Researcher: The target is a C40 family peptidase from Polaribacter.

Target sequence: MRKWYIVLLILSLVITSCSSTKNVNNSSRKRVNKTVSKVDRVVANALKYEGVKYRFGGTTTKGMDCSGIVYVSYLEENIQLPRISRDMAKRGRKIALKKAKKGDLLFFKTSKKGRGINHVGLIIAVSNGSIRFIHATTSKGVIISDLSQKYWKNAYVKTNRIL

Starting minibinder: MSDDREVYAFPIEGEDGNPGLYFSLDDDRVSGIFGAYDPETKEARVVDAKKGIDRTIDLVELGVDPDDLDALKEVFREEARELLAQ

Predicted starting complex, target first:
Amino acid sequence: MRKWYIVLLILSLVITSCSSTKNVNNSSRKRVNKTVSKVDRVVANALKYEGVKYRFGGTTTKGMDCSGIVYVSYLEENIQLPRISRDMAKRGRKIALKKAKKGDLLFFKTSKKGRGINHVGLIIAVSNGSIRFIHATTSKGVIISDLSQKYWKNAYVKTNRIL
Amino acid sequence: MSDDREVYAFPIEGEDGNPGLYFSLDDDRVSGIFGAYDPETKEARVVDAKKGIDRTIDLVELGVDPDDLDALKEVFREEARELLAQ
């Protein structure tokens, strides 16, 4: 009985001391939660994959394709998009390019022979008329590009907003 | 075997203009399981993005002709069944 009582006191003291800083942590968690939007989390999810190799059909650090990085970045926030870029382009609402914001999707047609949209990127920043987006390319894997680059500017089709 | 979900195959054009094949179940909203075959690299894979699973499928070891669409669909059906059972 006395030995058991001593063991229970030690366990409860350890648990109590681990939790004694909750008031300060609680205030910090509230401020952090209030300042981090779902859009910010989607963008952060995508940025983790910068430098990942290209892999057709991939959604992991083993390799990703263009719609795969967008799909998994939104899925991690419990938003399930269609897996294929041309079907993604049917989701959300169309946004005028001059009104584009972080988190919006840029859709592209990169092939002269193709039937339309075959590429997608996620806007990570809009500043002073510059639009930067993250996407998986066949030659360089997951990179950040600027929409002012001639290749992407000429391939651009439309912008959609999911959130 | 006989009562498996229908497998849909979708021709996809990569950013570089190269063709690829995507496979899905008839209702992929529930599972989130997808198959892919890249004819350029000869790589086949099955992916469950919700579970973070990405498996390469060795079609040569399975004796599957990658130009046989019905055989590719059957490979995806078996892999998807395995993932759904986990």
């Amino acid at each position: 009985m006395r030995k058991w009582y001593i063991v229970l006191l030690i366990l409860s003291l350890v648990i109590t001391s681990c939790s004694s800083t909750k008031n300060v942590n609680n205030s910090s968690r509230k401020r952090v939660n209030k300042t981090v939007s779902k859009v910010d989390r989607v963008v952060a999810n995508a940025l983790k994959y910068e430098g990942v190799k290209y892999r057709f059909g991939g959604t992991t650090t083993k390799g990703m394709d263009c719609s795969g990085i967008v799909y998994v970045s939104y899925l991690e926030e419990n938003i399930q998009l269609p897996r294929i870029s041309r079907d993604m382009a049917k989701r959300g609402r169309k946004i005028a390019l001059k009104k584009a914001k972080k988190g919006d999707l840029l859709f592209f047609k990169t092939s002269k022979k193709g039937r339309g949209i075959n590429h997608v990127g996620l806007i990570i920043a809009v500043s002073n008329g510059s639009i930067r987006f993250i996407h998986a390319t066949t030659s360089k894997g997951v990179i950040i590009s600027d929409l002012s680059q001639k290749y992407w500017k000429n391939a651009y089709v439309k912008t959609n907003r999911i959130l | 075997m006989s009562d498996d979900r229908e497998v849909y195959a979708f021709p996809i054009e990569g950013e570089d203009g190269n063709p690829g094949l995507y496979f899905s179940l008839d209702d992929d909203r529930v599972s989130g399981i997808f198959g892919a075959y890249d004819p350029e690299t000869k790589e086949a894979r099955v992916v469950d993005a919700k579970k973070g699973i990405d498996r390469t499928i060795d079609l040569v070891e399975l004796g599957v002709d990658p130009d046989d669409l019905d055989a590719l669909k059957e490979v995806f059906r078996e892999e998807a069944r395995e993932l759904l059972a986990q």

Modeller: Every structure and every effect on binding here is a computed prediction, not a measurement.

Researcher: What does Phe34 to Asp do? That binder strand residue rests against the target's Tyr71 and Arg83.

Modeller: The modelled interaction gets weaker. Asp34 reaches only Arg83, and binder Glu13 and Glu15 each lose a hydrogen bond. A short, charged side chain may sit poorly beside Tyr71.

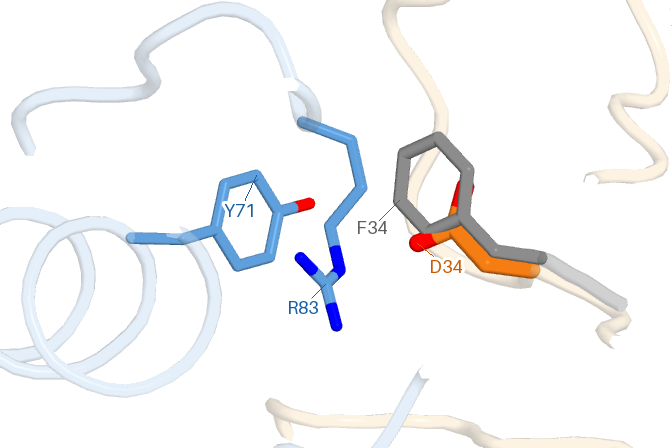
Phe34 to Asp near target Tyr71 and Arg83, with the old side chain gray, the new one orange and target residues blue. Each close-up shows one of several predicted models, with close polar atoms joined by dashes; a bond that most other predictions lack is treated as absent in the text.

Researcher: And Glu43 to Ala with Asp54 to Tyr? These strand residues form a salt bridge with target Arg55 and contact target Lys62, respectively.

Modeller: The modelled interaction becomes far weaker, with no reliable placement of the binder. Removing two acids from a basic patch is a plausible cause, though their effects can't be separated.

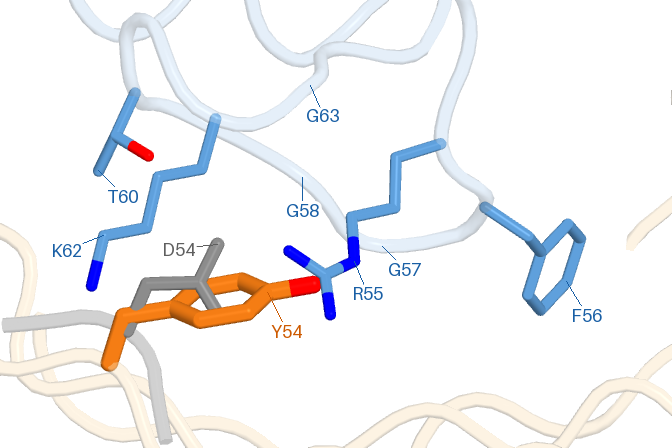
Asp54 to Tyr near target Arg55, Thr60 and Lys62.

Researcher: Take Tyr22 to Glu with Val47 to Tyr, both in strands. Tyr22 lies against target Phe56, Gly57, Arg83 and Ile84, hydrogen-bonding to Arg83, while Val47 touches target Thr59.

Modeller: This mutant's modelled interaction is much weaker, and its pose uncertain. A charge may not suit that partly hydrophobic site, or the ring at 47 may crowd the target.

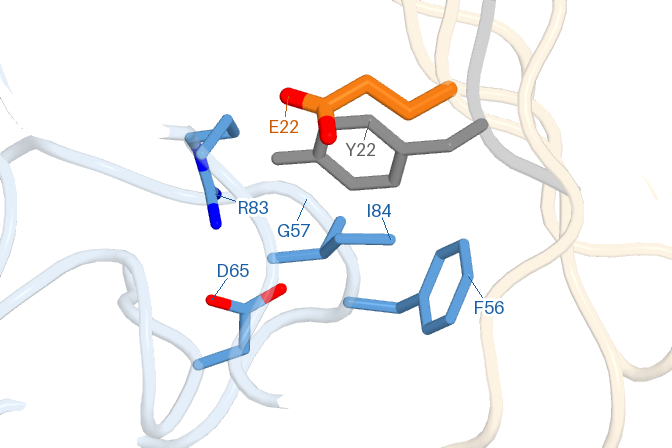
Tyr22 to Glu near target Phe56, Arg83 and Ile84.

Researcher: What about the loop mutations Glu15 to Tyr and Lys50 to Phe? Glu15 contacts target Thr110, His119 and Trp152 and hydrogen-bonds to Thr110 and Thr138. Lys50 leans on target Leu75.

Modeller: They weaken the modelled interaction sharply, leaving no trustworthy pose. Tyrosine probably can't reproduce the glutamate's polar contacts, but Phe50 could also contribute.

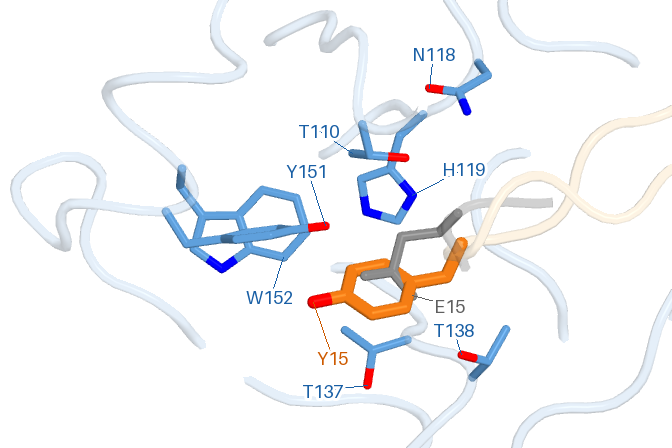
Glu15 to Tyr near target His119, Thr138 and Trp152.

Researcher: Asp54 to Glu, then? The aspartate packs against target Lys62 and bonds to it through its own backbone.

Modeller: The modelled interaction is about the same. Glu54 only grazes target Arg55, Thr59 and Thr60, while binder Tyr22 and Val30 gain hydrogen bonds, perhaps compensating. The starting sequence remains the working design.

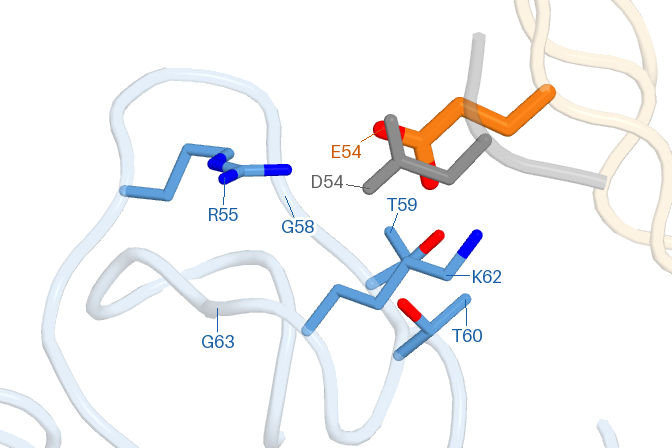
Asp54 to Glu near target Arg55, Thr60 and Lys62.

Researcher: How does Glu15 to Asn fare, at the loop position bonded to target Thr110 and Thr138?

Modeller: The modelled interaction gets far weaker, and the binder finds no dependable pose. Asparagine is shorter and neutral, so this site probably needs glutamate's reach, charge or both.

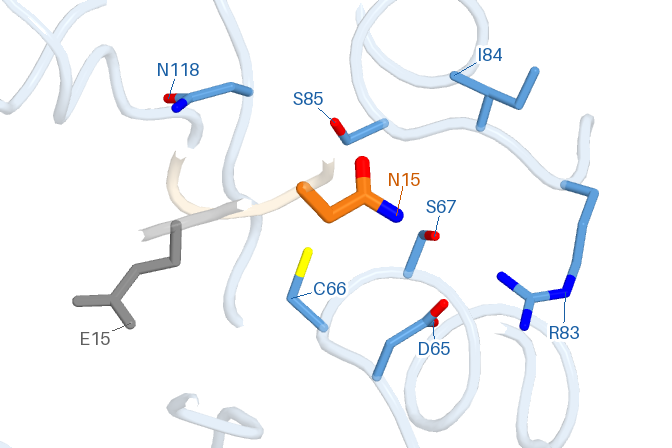
Glu15 to Asn, laid onto the working design's pose, with target Asp65, Cys66, Arg83 and Asn118.

Researcher: Consider Gly14 to Asn with Tyr22 to Phe. The strand backbone at 14 bonds to target Asn118, and Tyr22 bonds to target Arg83 while covering Phe56 and Ile84.

Modeller: Together they strengthen the modelled interaction and enter the working design. Asn14 keeps the backbone bond and touches target Thr138. Phe22 packs against Arg83 and Ile84, and binder Arg29 gains a backbone bond with Arg83. The tyrosine hydroxyl seems dispensable, but either mutation could explain the gain.

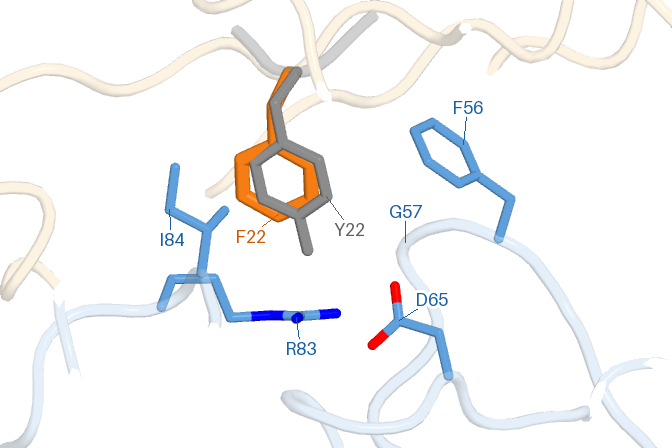
Tyr22 to Phe near target Phe56, Arg83 and Ile84.

Researcher: Next is Arg29 to Asn with Ser31 to Gly, in one loop. Arg29 contacts target Arg83 and Ile84 and pairs with Asp87, but lies near Arg86. Ser31's backbone bonds to target Tyr71.

Modeller: The modelled interaction gets stronger, so both carry forward. Asn29 hydrogen-bonds to Asp87 and the backbone of Arg83 and Ile84, while Gly31 retains the Tyr71 bond. Trading repulsion from Arg86 for hydrogen bonds may help, as may glycine's flexibility.

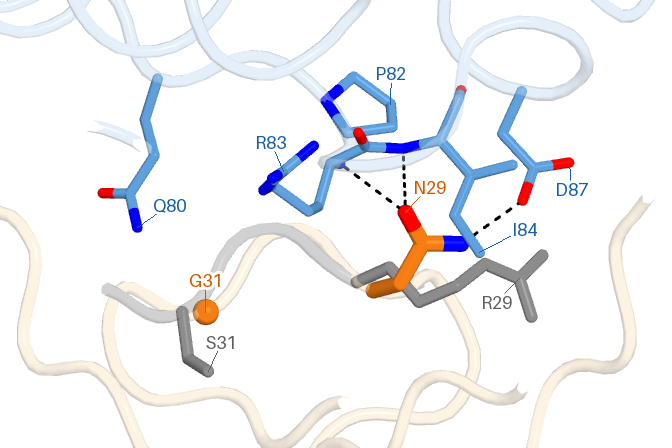
Arg29 to Asn and Ser31 to Gly, with target Pro82, Arg83, Ile84 and Asp87.

Researcher: What of the strand mutations Phe10 to Tyr and Leu21 to Ile? Phe10 rests on target Ile84, and Leu21 just brushes target Phe56.

Modeller: They leave the modelled interaction essentially unchanged and aren't kept. Both conservative replacements make the same contacts as before.

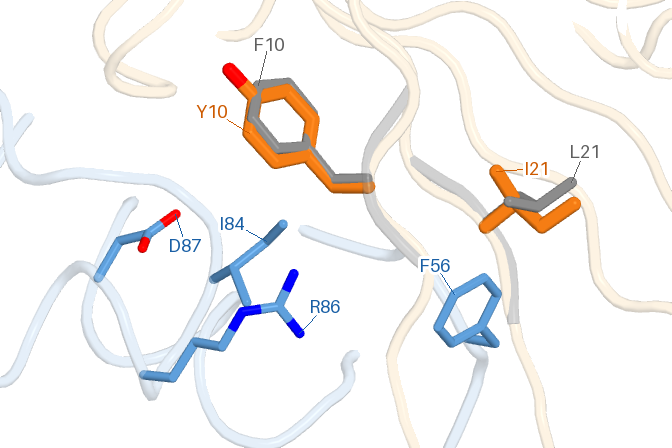
Phe10 to Tyr and Leu21 to Ile near target Phe56 and Ile84.

Researcher: And Phe22 to Trp? In the working design, Phe22 sits against target Phe56, Gly57, Arg83 and Ile84.

Modeller: That makes the modelled interaction much weaker. Trp22 touches the same residues, but binder Asn29 loses its contact with target Pro82 and its side-chain bonds to the target's backbone. The larger ring may push that loop out of position.

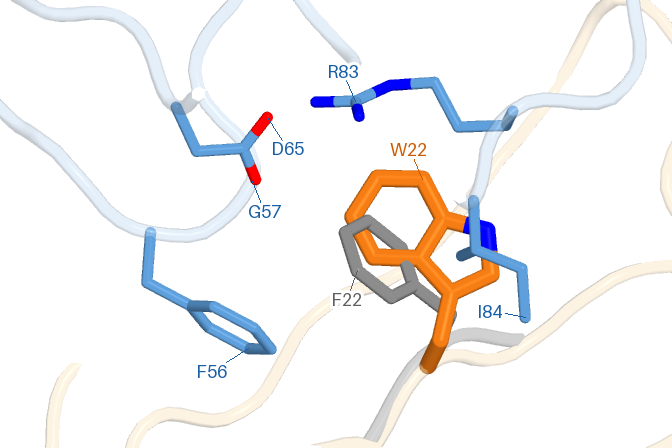
Phe22 to Trp near target Phe56, Arg83 and Ile84.

Researcher: What happens with Arg45 to Leu? This strand arginine lies against target Gly57 and the similarly charged Arg55.

Modeller: A stronger modelled interaction results, and Leu45 joins the working design. It keeps both contacts, while Arg55 gains a salt bridge with binder Asp54 and a hydrogen bond with binder Thr56. Removing the repulsion probably lets Arg55 settle against the binder.

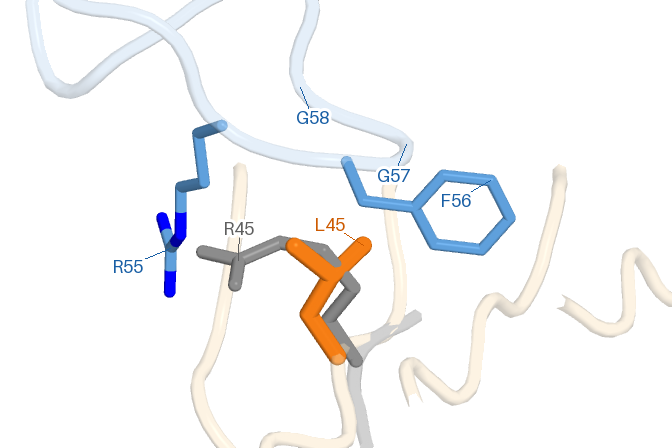
Arg45 to Leu near target Arg55 and Gly57.

Researcher: Glu43 to Asp shortens the acid paired with target Arg55. Does that matter?

Modeller: The modelled interaction holds steady, and Glu43 stays. Asp43 forms the same salt bridge, so either length seems to serve.

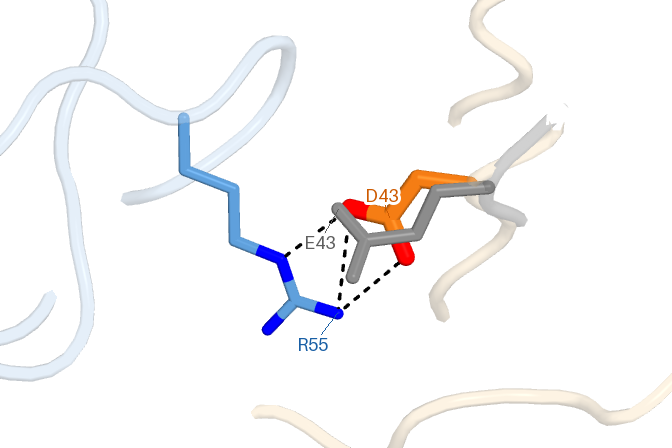
Glu43 to Asp beside target Arg55.

Researcher: Then Glu13 to Tyr with Leu45 to Gln? Glu13, in a strand, skims target Ser111, Gly114 and Asn118, and Leu45 packs against target Arg55 and Gly57.

Modeller: There is little change in the modelled interaction, and neither is kept. Tyr13 meets target Lys113 and Gly114, and Gln45 bonds to the backbone of target Phe56. Lost packing at binder Glu15 and Phe22 may offset those gains.

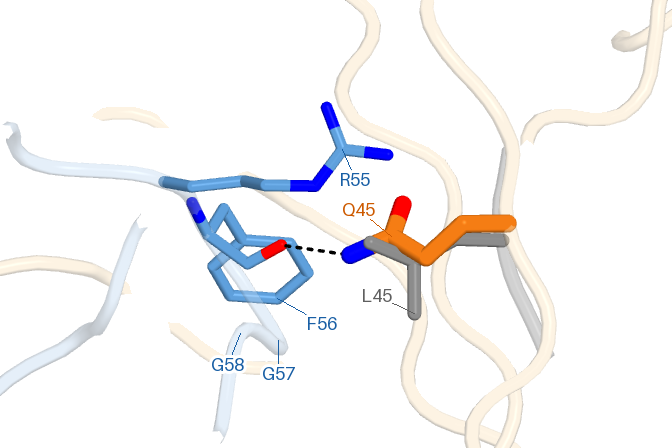
Leu45 to Gln near target Arg55, Phe56 and Gly57.

Researcher: Suppose we revert Phe22 to Tyr and Leu45 to Arg. Phe22 covers target Phe56, Gly57, Arg83 and Ile84, with Leu45 against Arg55 and Gly57.

Modeller: The modelled interaction weakens, so the working design stands. Tyr22 adds hydrogen bonds to target Gly57, Asp65 and Arg83, but Arg45 again faces Arg55, which loses its bond to binder Thr56. Repulsion fits the earlier single mutation at 45, though tyrosine's share is unknown.

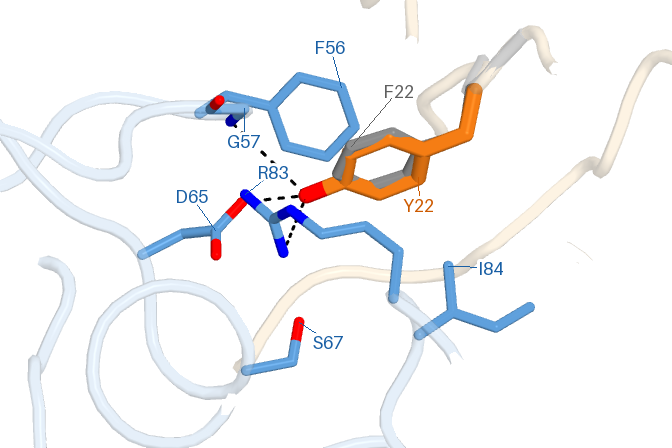
Phe22 to Tyr near target Gly57, Asp65 and Arg83.

Researcher: How about Ile12 to Thr with Gly32 to Asp? Ile12, in a strand, touches target Phe56 and Ile84. Gly32, in a loop, hardly reaches target Tyr71 and Gln80.

Modeller: The modelled interaction stays level, and both are set aside. Thr12 keeps only the Ile84 contact, while Asp32 hydrogen-bonds to Gln80, so loss and gain may cancel.

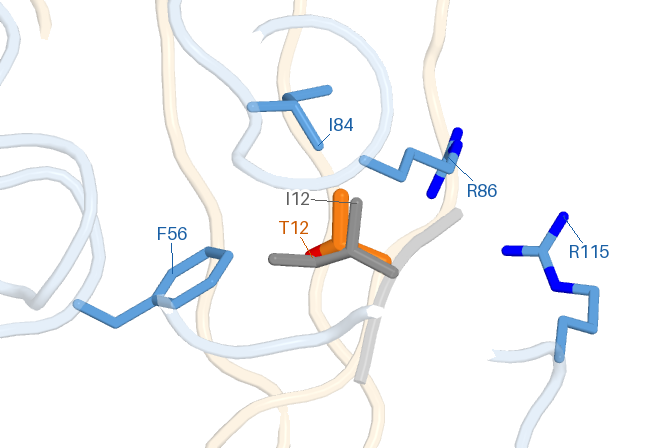
Ile12 to Thr near target Phe56 and Ile84.

Researcher: And Pro11 to Ala with Leu45 to Gln? Pro11's strand backbone bonds to target Arg86, and Leu45 lies against target Arg55 and Gly57.

Modeller: No real shift appears in the modelled interaction, so neither carries forward. Ala11 preserves the backbone bond, and Gln45 touches Arg55 and bonds to target Phe56's backbone. Position 45 seems to need neutrality more than hydrophobicity.

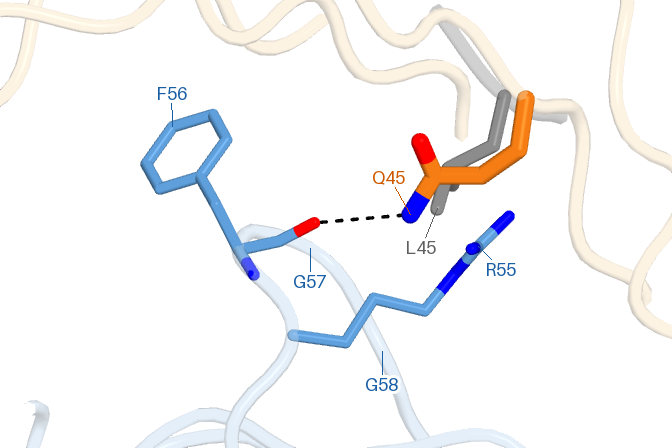
Leu45 to Gln near target Arg55 and Phe56.

Researcher: What about Asp16 to Asn with Phe34 to Gln? Asp16, in a loop, hydrogen-bonds to target Thr138, and Phe34 rests against target Tyr71 and Arg83.

Modeller: The modelled interaction is much as before. Asn16 keeps its bond, and Gln34 touches only Arg83. The ring appears replaceable here, suggesting that aspartate's charge or shortness was the earlier problem at 34.

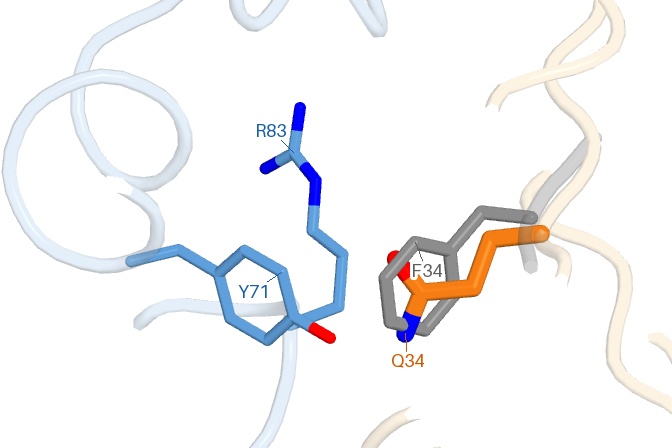
Phe34 to Gln near target Tyr71 and Arg83.

Researcher: Which design comes out best?

Modeller: The one carrying Gly14 to Asn, Tyr22 to Phe, Arg29 to Asn, Ser31 to Gly and Arg45 to Leu. Its modelled interaction is far stronger than the starting design's, and its interface is confidently predicted.

Final sequence: MSDDREVYAFPIENEDGNPGLFFSLDDDNVGGIFGAYDPETKEALVVDAKKGIDRTIDLVELGVDPDDLDALKEVFREEARELLAQ

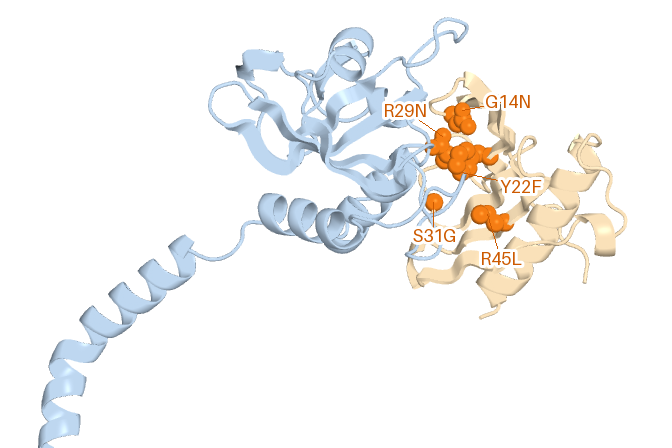
The final complex, target pale blue and binder pale orange, with side chains that differ from the start as orange spheres.

Researcher: So what does this target want from a binder?

Modeller: The predictions favor glutamate at binder position 15, reaching target His119 and Thr138, and a single aromatic ring at 22, between target Phe56 and Ile84. They favor the loop with Asn29 and Gly31, bonding to target Arg83, Ile84, Asp87 and Tyr71. Around target Arg55 and Lys62, they favor acids at 43 and 54 and a neutral residue at 45.

They argue against asparagine at 15, tryptophan at 22, aspartate at 34 and arginine at 45. Tyrosine at 15, glutamate at 22 and removing the acids at 43 and 54 also look risky, although those appeared only in double mutants.